# Fitting a minibinder to a GAF domain-containing protein

How does a small helical protein cover a surface where leucines and tyrosines lie among aspartates and exposed backbone? Burying the greasy groups pays, but each polar group stripped of water needs a new partner. That was the problem posed by this site on a GAF domain-containing protein from Setaria italica. Every structure and outcome here was computed rather than measured.

The target sequence: MQDTLHARICKSVVAVSIKKNVYTEGTVVLVTPNFAYIIADSYYFRKNKDVTEVTIVLPNTKKVVLQLGRVKLFQNVACIRCFDPTPGQDSWLEELVGMDLCEQIQENDKVFTFSDNNNKKLLTPGRIILIEDKTFDHNCASDLYSCCGAPVINEAGQFVGMCTKLTDGYLTAVKAKEVAQMIDNAEKRTHTTIADTLQNLRQ

The 83-residue starting binder: GYEELDKALEDAIAKPSNKAERRAIADYLKGKFRDYVGKRPSVFSDKILDYIDDAADKTKNSAEFRAKLRDLLGLLRRVKANQ

Co-folded model of the target and the binder:
């Protein structure tokens, strides 16, 4: 059971690069027949607004170069669509699974950060320390290369936030509730549940 | 490597500094941090470089500067312990 949960998580986290030899974590939140929808840290996207391609390291460790759809930026979060414009080239989508979002969190909840860490696929445990309006702090440890953009995951394997920065000696994540609103805004949807928004994107 | 960065941070935290000194300390710390991470930039390492600049440029006084560096040192020690 834990191996099955870990394997599912591994299919929802990718390494993302728009700049040669620079990778960050990204979370797949939806897979459709035509594209993957990914949540990542906005830092390099803000600095490189003319980029039209992205390199993704898949769970099976292969790299694919994909076309970026329109990128929507919200402070520390990028909402992006990735697709291969070549007809019939969709086998890379079979490697991916969308991670479910969970908006309910409480202080002291046990959580994990996920890191690819050169294909090691590591879950690093910690706890939610402090919850604020749009963010929370946690004490999951991470390495220098993979904390920003990485999902914070609950014991059910659901996305509860995205790591973005250092605050007061802890790491800070944007809440899944805020990410869900960002996805709604990016896709021009009304204030519905995230499940409704993601279902509409499947069409 | 890491030991030089850790010591540089401890030295910077240990004593007060004026605004010009804080900028010089930040430049020195960024150099030590780059030496530690090597030539492979990442979102996290670039955000740390920005954090060090902000500590020098956007804090009001030595106490705020040193508090931000103390937070950074704590984070880096936790990261190191996981390696």
């Amino acid at each position: 059971m834990q191996d099955t949960l870990h394997a599912r998580i591994c299919k929802s986290v990718v390494a993302v690069s728009i700049k040669k030899n620079v990778y960050t974590e990204g979370t797949v939140v939806l897979v459709t027949p035509n594209f993957a929808y990914i949540i990542a840290d906005s830092y390099y996207f803000r600095k490189n607004k003319d980029v039209t391609e992205v390199t993704i390291v898949l769970p099976n460790t292969k790299k694919v170069v994909l076309q970026l759809g329109r990128v929507k930026l919200f402070q520390n979060v990028a909402c992006i669509r990735c697709f291969d414009p070549t007809p019939g080239q969709d086998s890379w989508l079979e490697e991916l699974v969308g991670m479910d979002l969970c908006e309910q969190i409480q202080e002291n909840d046990k959580v994990f950060t996920f890191s690819d860490n050169n294909n090691k696929k590591l879950l690093t445990p910690g706890r939610i320390i402090l919850i604020e309006d749009k963010t929370f702090d946690h004490n999951c440890a991470s390495d220098l290369y993979s904390c920003c953009g990485a999902p914070v995951i609950n014991e059910a394997g659901q996305f509860v936030g995205m790591c973005t920065k250092l605050t007061d000696g802890y790491l800070t994540a944007v809440k899944a509730k805020e990410v869900a609103q960002m996805i709604d805004n990016a896709e021009k949807r009304t204030h519905t549940t995230i499940a409704d928004t993601l279902q509409n994107l499947r069409q | 490597g890491y030991e030089e960065l850790d010591k540089a941070l401890e030295d910077a935290i240990a004593k007060p500094s004026n605004k010009a000194e804080r900028r010089a300390i930040a430049d020195y710390l960024k150099g030590k941090f780059r030496d530690y991470v090597g030539k492979r930039p990442s979102v996290f390492s670039d955000k740390i470089l920005d954090y060090i600049d902000d500590a020098a440029d956007k804090t009001k006084n030595s106490a705020e500067f040193r508090a931000k560096l103390r937070d950074l040192l704590g984070l880096l020690r936790r990261v190191k312990a996981n390696q």

We compared each mutant with the baseline, meaning the best design up to that point.

## Helices 3 and 4 and the loop into helix 3

Our model suggested that D46F, D71R and R78M together hindered recognition of the target. Binder Asp46 had hydrogen-bonded to target Tyr44, and binder Arg78 to the backbone of target Gly169. Losing those side chains may have outweighed any relief of repulsion between binder Asp71 and target Asp168, but the mutant could not be placed reliably.

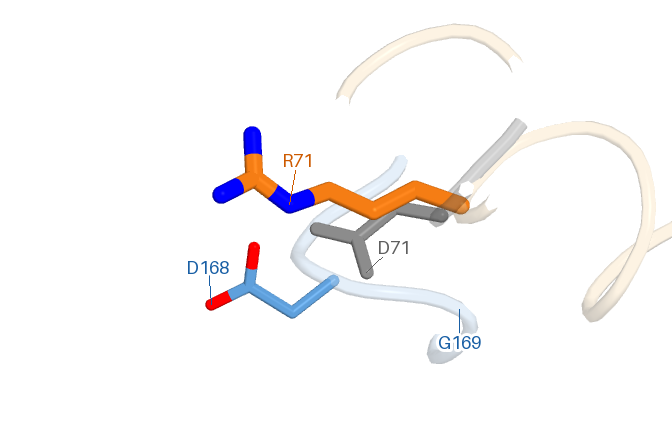
D71R beside target Asp168 and Gly169, with the old side chain gray, the new one orange and target residues blue. Dashes in these pictures mark polar contacts in a single prediction; only those that persist from model to model count as bonds in the text.

Should the binder carry S42V and V43T, the prediction ran, its affinity would fall. Binder Ser42 had hydrogen-bonded to the backbone of target Leu144, while binder Val43 nestled among target Thr24, Asp41, Tyr43, Tyr44 and Cys148. No dependable pose emerged; plausibly, a hydroxyl had been removed where it was useful and added where it was costly to bury.

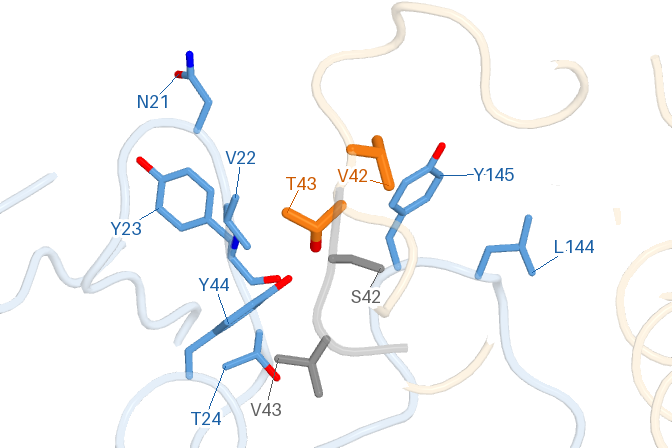
S42V and V43T, laid onto the baseline pose, near target Thr24, Tyr44, Leu144 and Tyr145.

For S42F, L72M and R78K, the computed call was far worse. Binder Ser42 again lost its hydroxyl, this time for a bulky ring, while the other mutations altered side chains touching target Leu166 and Gly169. Crowding at the loop seemed possible, though there was no trustworthy complex to check.

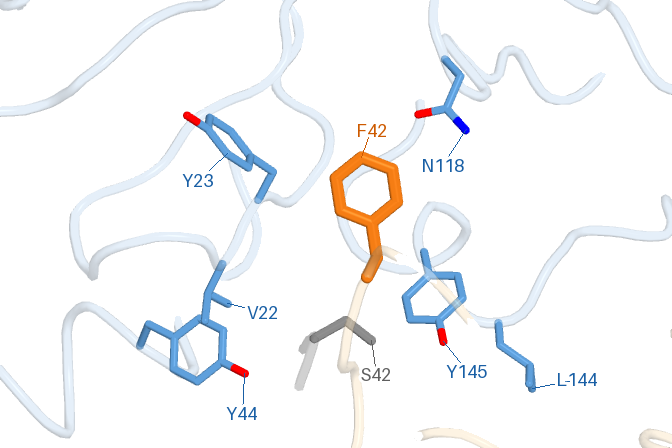
S42F, superimposed on the baseline pose, near target Tyr44, Leu144 and Tyr145.

## Helix 4 and the target's leucines

With L75Y, the model said, the binder might well bind more avidly. The tyrosine kept the leucine's contacts with target Leu166 and Leu171 and added a hydrogen bond to the backbone of target Asp143. Binder Leu76 also reached target Leu144, although binder Leu72 left target Leu166. The larger aromatic side chain probably spanned this patch better, and this mutant became the baseline.

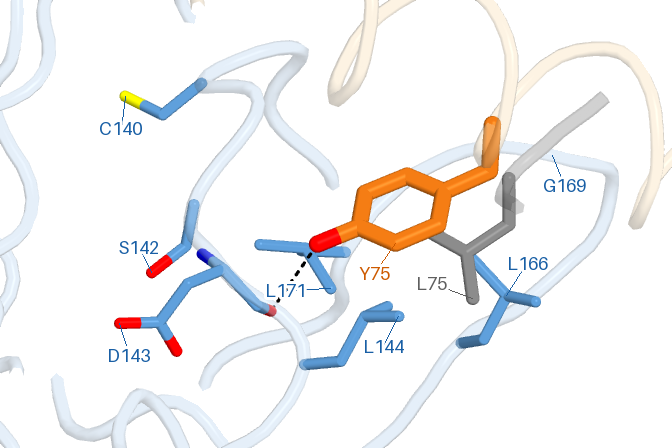
L75Y among target Asp143, Leu144, Leu166 and Leu171.

In the F44M, Y75L and N82R mutant, predicted recognition was poorer than in the baseline. Binder Met44 lacked the phenylalanine's contacts with target Leu166 and Leu171, and binder Leu75 touched only target Leu166. A new hydrogen bond from binder Arg82 to the backbone of target Gly169 apparently did not repay the thinner packing.

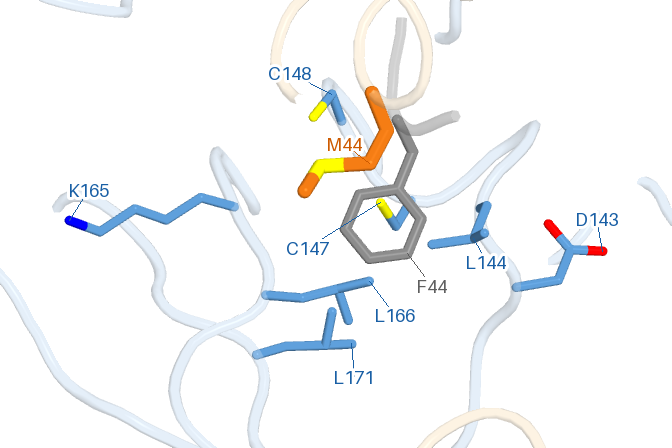
F44M near target Leu144, Cys147, Cys148, Leu166 and Leu171.

R40K with V79L was flagged by the model as probably looser than the baseline. Binder Arg40 had only grazed target Asn118, and the lysine found no lasting partner. Binder residue 79 shifted from target Ala141 and Ser142 to Leu144, where it may have displaced binder Val37 and Leu76, since both lost that contact. Binder Tyr75 lost its hydrogen bond too.

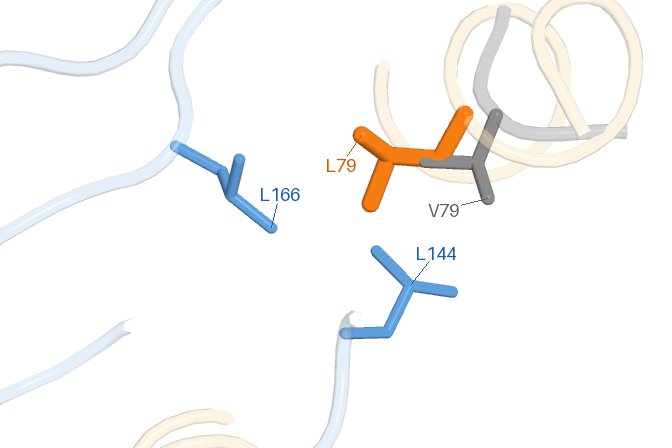
V79L near target Leu144 and Leu166, with the old binder laid onto the new pose.

## Around target Asp41 and Leu144

Our model suggested that K47I and L76V greatly hindered recognition. Binder Lys47 had formed a salt bridge with target Asp41 and a hydrogen bond to the backbone of target Thr164. Isoleucine could offer neither, perhaps leaving the carboxylate unsatisfied. Meanwhile, the shorter binder Val76 fell away from target Leu144, and binder Ser42 lost its hydrogen bonds.

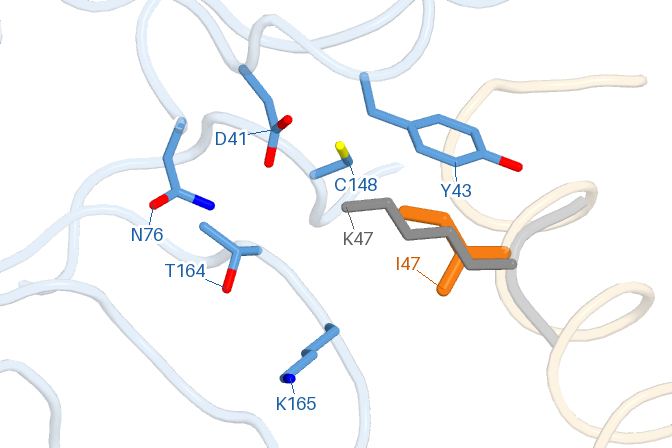
K47I facing target Asp41, Tyr43, Cys148 and Thr164.

Were the binder to carry V37F and V79K, its affinity was expected to fall sharply. Binder Val37 had rested on target Leu144 and Tyr145, and binder Val79 on target Ala141 and Ser142. Extra bulk and charge may have suited these spots poorly, but the modelled complex was too uncertain to say.

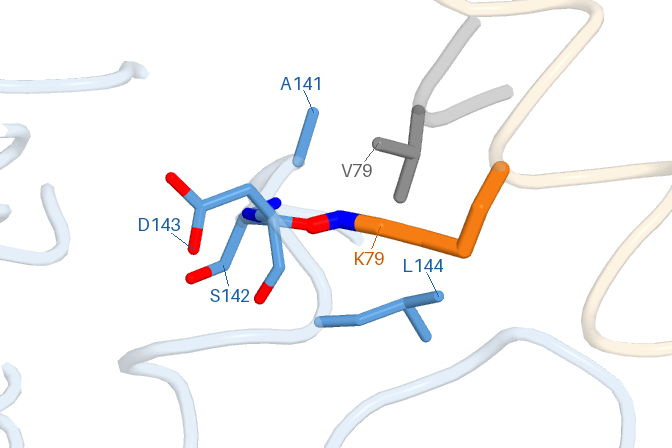
V79K beside the target loop from Ala141 to Leu144.

For F44L and K47Y, the computed call was better. Binder Tyr47 traded the lysine's salt bridge for hydrogen bonds to target Asp41, Arg46 and Asn76, and lay against target Tyr43, Cys148 and Lys165. A ring with a polar tip seemed well matched to that mixed surface. Binder Leu44 kept the phenylalanine's contacts apart from target Leu166. Neither mutation could be credited alone, and both entered the baseline.

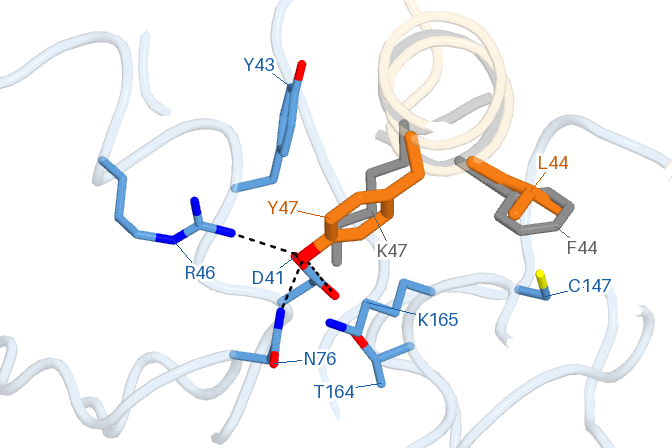
F44L and K47Y with target Asp41, Tyr43, Arg46, Asn76 and Cys147.

With S45L and Y47R, the model indicated, the binder might well bind less avidly. Binder residue 45 merely brushed target Leu144 either way. Binder Arg47 restored the salt bridge to target Asp41 but gave up target Arg46 and Cys148, and binder Lys68 lost its salt bridge to target Asp168. Charge pairing, it seemed, was only part of what position 47 needed.

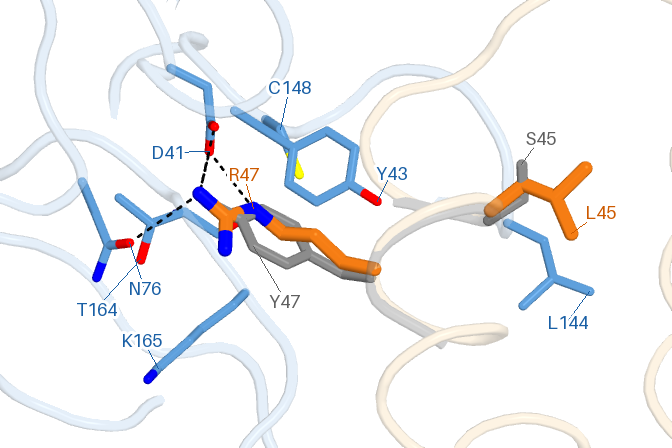
Y47R and S45L near target Asp41, Tyr43, Asn76 and Leu144.

## The binding faces of helices 4 and 3

In the D71G, Y75F and R78Y mutant, predicted recognition improved over the baseline. Binder Gly71 removed a negative charge from beside target Asp168, presumably easing repulsion. Binder Phe75 kept the tyrosine's packing and added target Ala141 and Leu144. Binder Tyr78 exchanged the arginine's hydrogen bond to the target backbone at Gly169 for one at Asn139, and leaned on target Ala141. All three were carried forward, their separate contributions unknown.

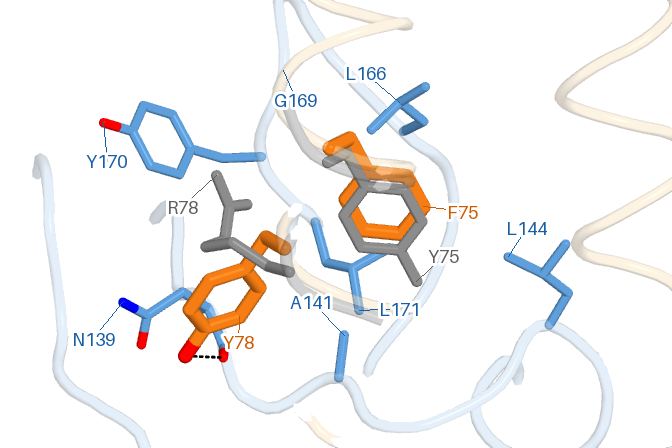
Y75F and R78Y among target Asn139, Ala141, Leu144, Leu166 and Leu171.

The combination of R40K, V43S and Y47M was flagged in the prediction as probably far looser than the baseline. Binder Lys40 still met target Tyr145, but binder Ser43 lost the valine's contacts with target Thr24, Asp41 and Tyr43. Binder Met47 made none of the tyrosine's hydrogen bonds. Either loss could have undermined helix 3.

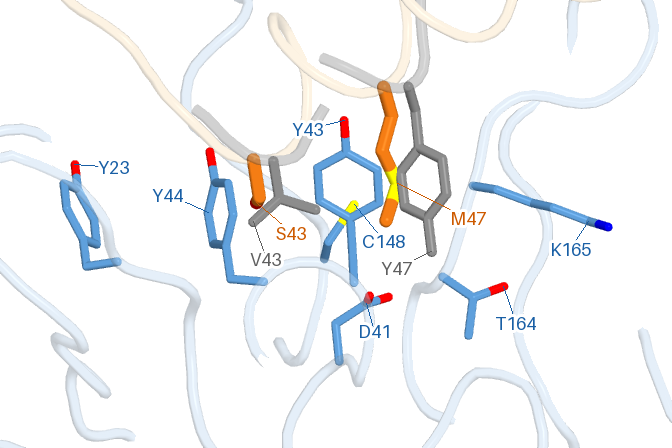
Y47M and V43S near target Asp41, Tyr43, Tyr44 and Cys148.

Our model suggested that D50I and F75S severely hindered recognition. Isoleucine could not reproduce the hydrogen bond from binder Asp50 to target Tyr43, and serine was probably too small and polar to cover the target leucines as binder Phe75 had. This remained an inference, since no convincing binding arrangement appeared.

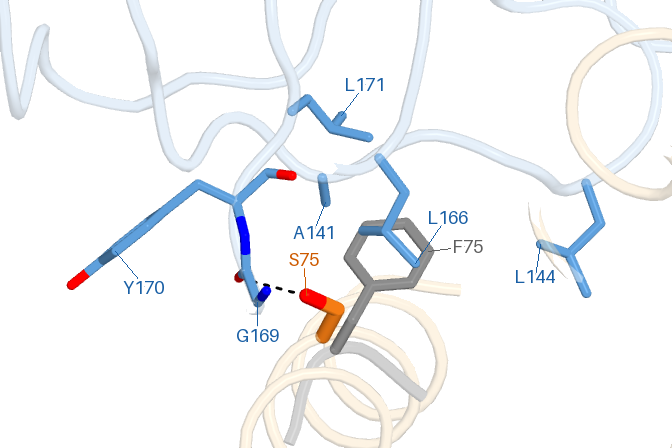
F75S opposite target Ala141, Leu144, Leu166 and Leu171.

## Around target Tyr44 and Leu144

Should the binder carry V43M, the prediction went, its affinity would hold about steady. Methionine touched the same target residues as valine, and an added backbone hydrogen bond to target Tyr44 brought no evident gain. The pocket seemed to accept either nonpolar shape, and the baseline kept its valine.

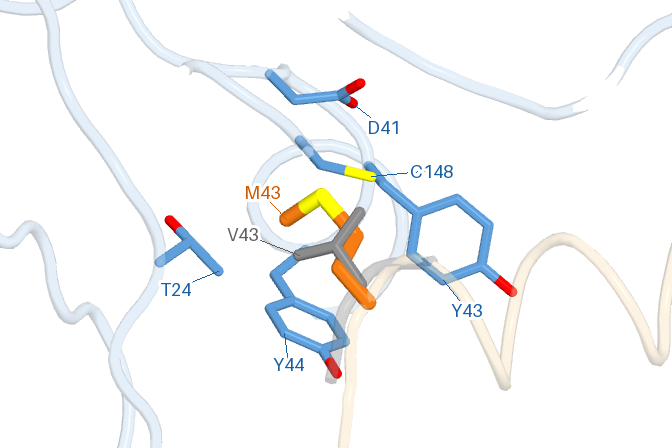
V43M among target Thr24, Asp41, Tyr43, Tyr44 and Cys148.

For Y36R and I48A, the computed call was far worse. Binder Tyr36 had pressed against target Leu144, which the arginine only skimmed, and binder Phe75 and Val79 also lost that leucine. Binder Ile48 had scarcely reached the target, so its contacts explained little, though shrinking it may have disturbed the binder's own core.

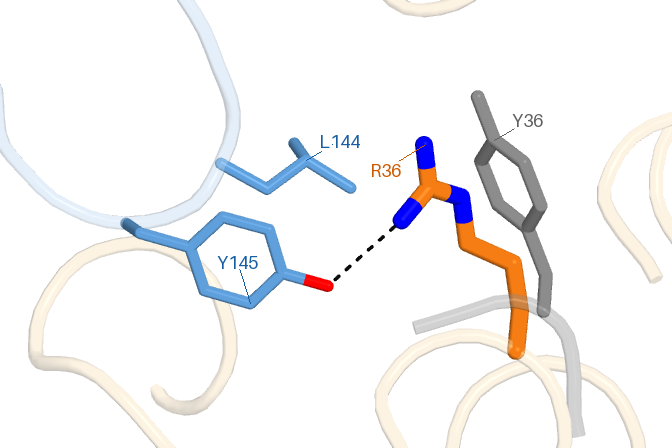
Y36R beside target Leu144 and Tyr145.

With S42A, D46K and K68E, the model said, the binder might well bind far less avidly. These mutations removed the hydroxyl of binder Ser42, the carboxylate that had hydrogen-bonded to target Tyr44, and the positive charge paired with target Asp168. Binder Glu68 might even have repelled that aspartate, although the mutant's position on the target was unresolved.

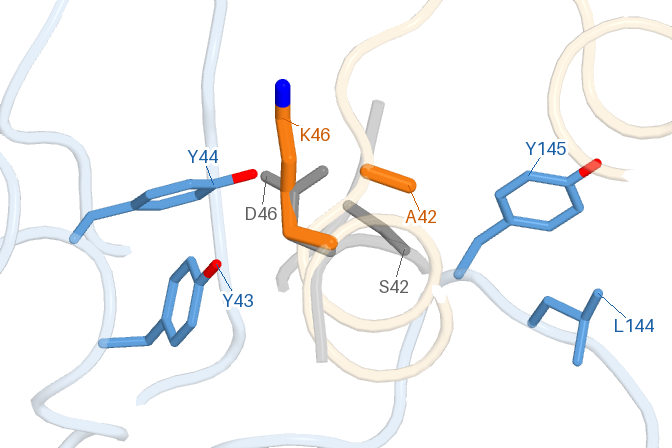
D46K and S42A, overlaid on the baseline pose, near target Tyr43, Tyr44, Leu144 and Tyr145.

In the L44I and F75E mutant, predicted recognition was far poorer than in the baseline. Binder Leu44 and Phe75 had both covered target Leu144 and Leu171. Burying a glutamate there would likely be expensive, and isoleucine's different branching might fit poorly, but no reliable structure showed either effect.

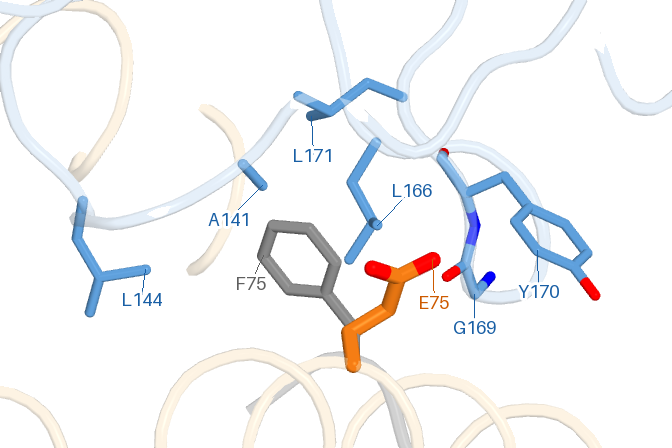
F75E, placed on the baseline pose, among target Ala141, Leu144, Leu166 and Leu171.

## The whole interface

The best design carried F44L, K47Y, D71G, L75F and R78Y relative to the start, and was predicted to bind far better than that starting binder.

Its sequence: GYEELDKALEDAIAKPSNKAERRAIADYLKGKFRDYVGKRPSVLSDYILDYIDDAADKTKNSAEFRAKLRGLLGFLRYVKANQ

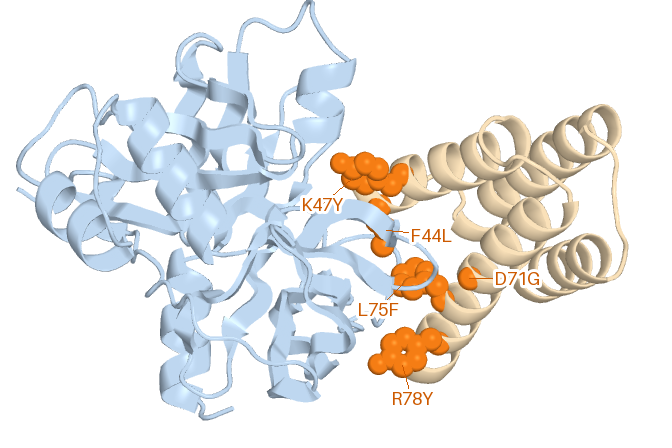
The final complex, with the target pale blue, the binder pale orange and side chains that differ from the start as orange spheres.

So what did this target want? The predictions favored nonpolar cover over target Leu144, Leu166 and Leu171, supplied by an aromatic ring at binder position 75 with help from binder Tyr36, Leu44, Leu76 and Val79. Near target Asp41, they favored a tyrosine at binder position 47, able both to pack and to hydrogen-bond, and valine or methionine at position 43. Around these, the preferred binder had hydrogen bonds from Ser42, Asp46, Asp50 and Tyr78, and faced target Asp168 with a lysine at 68 and no acid at 71.

The predictions disfavored replacing binder Ser42 or Tyr36, placing polar side chains at 43 or purely nonpolar ones at 47, enlarging 79, and putting a small polar or acidic residue at 75. Those warnings came from combined mutations, so each remained an inference.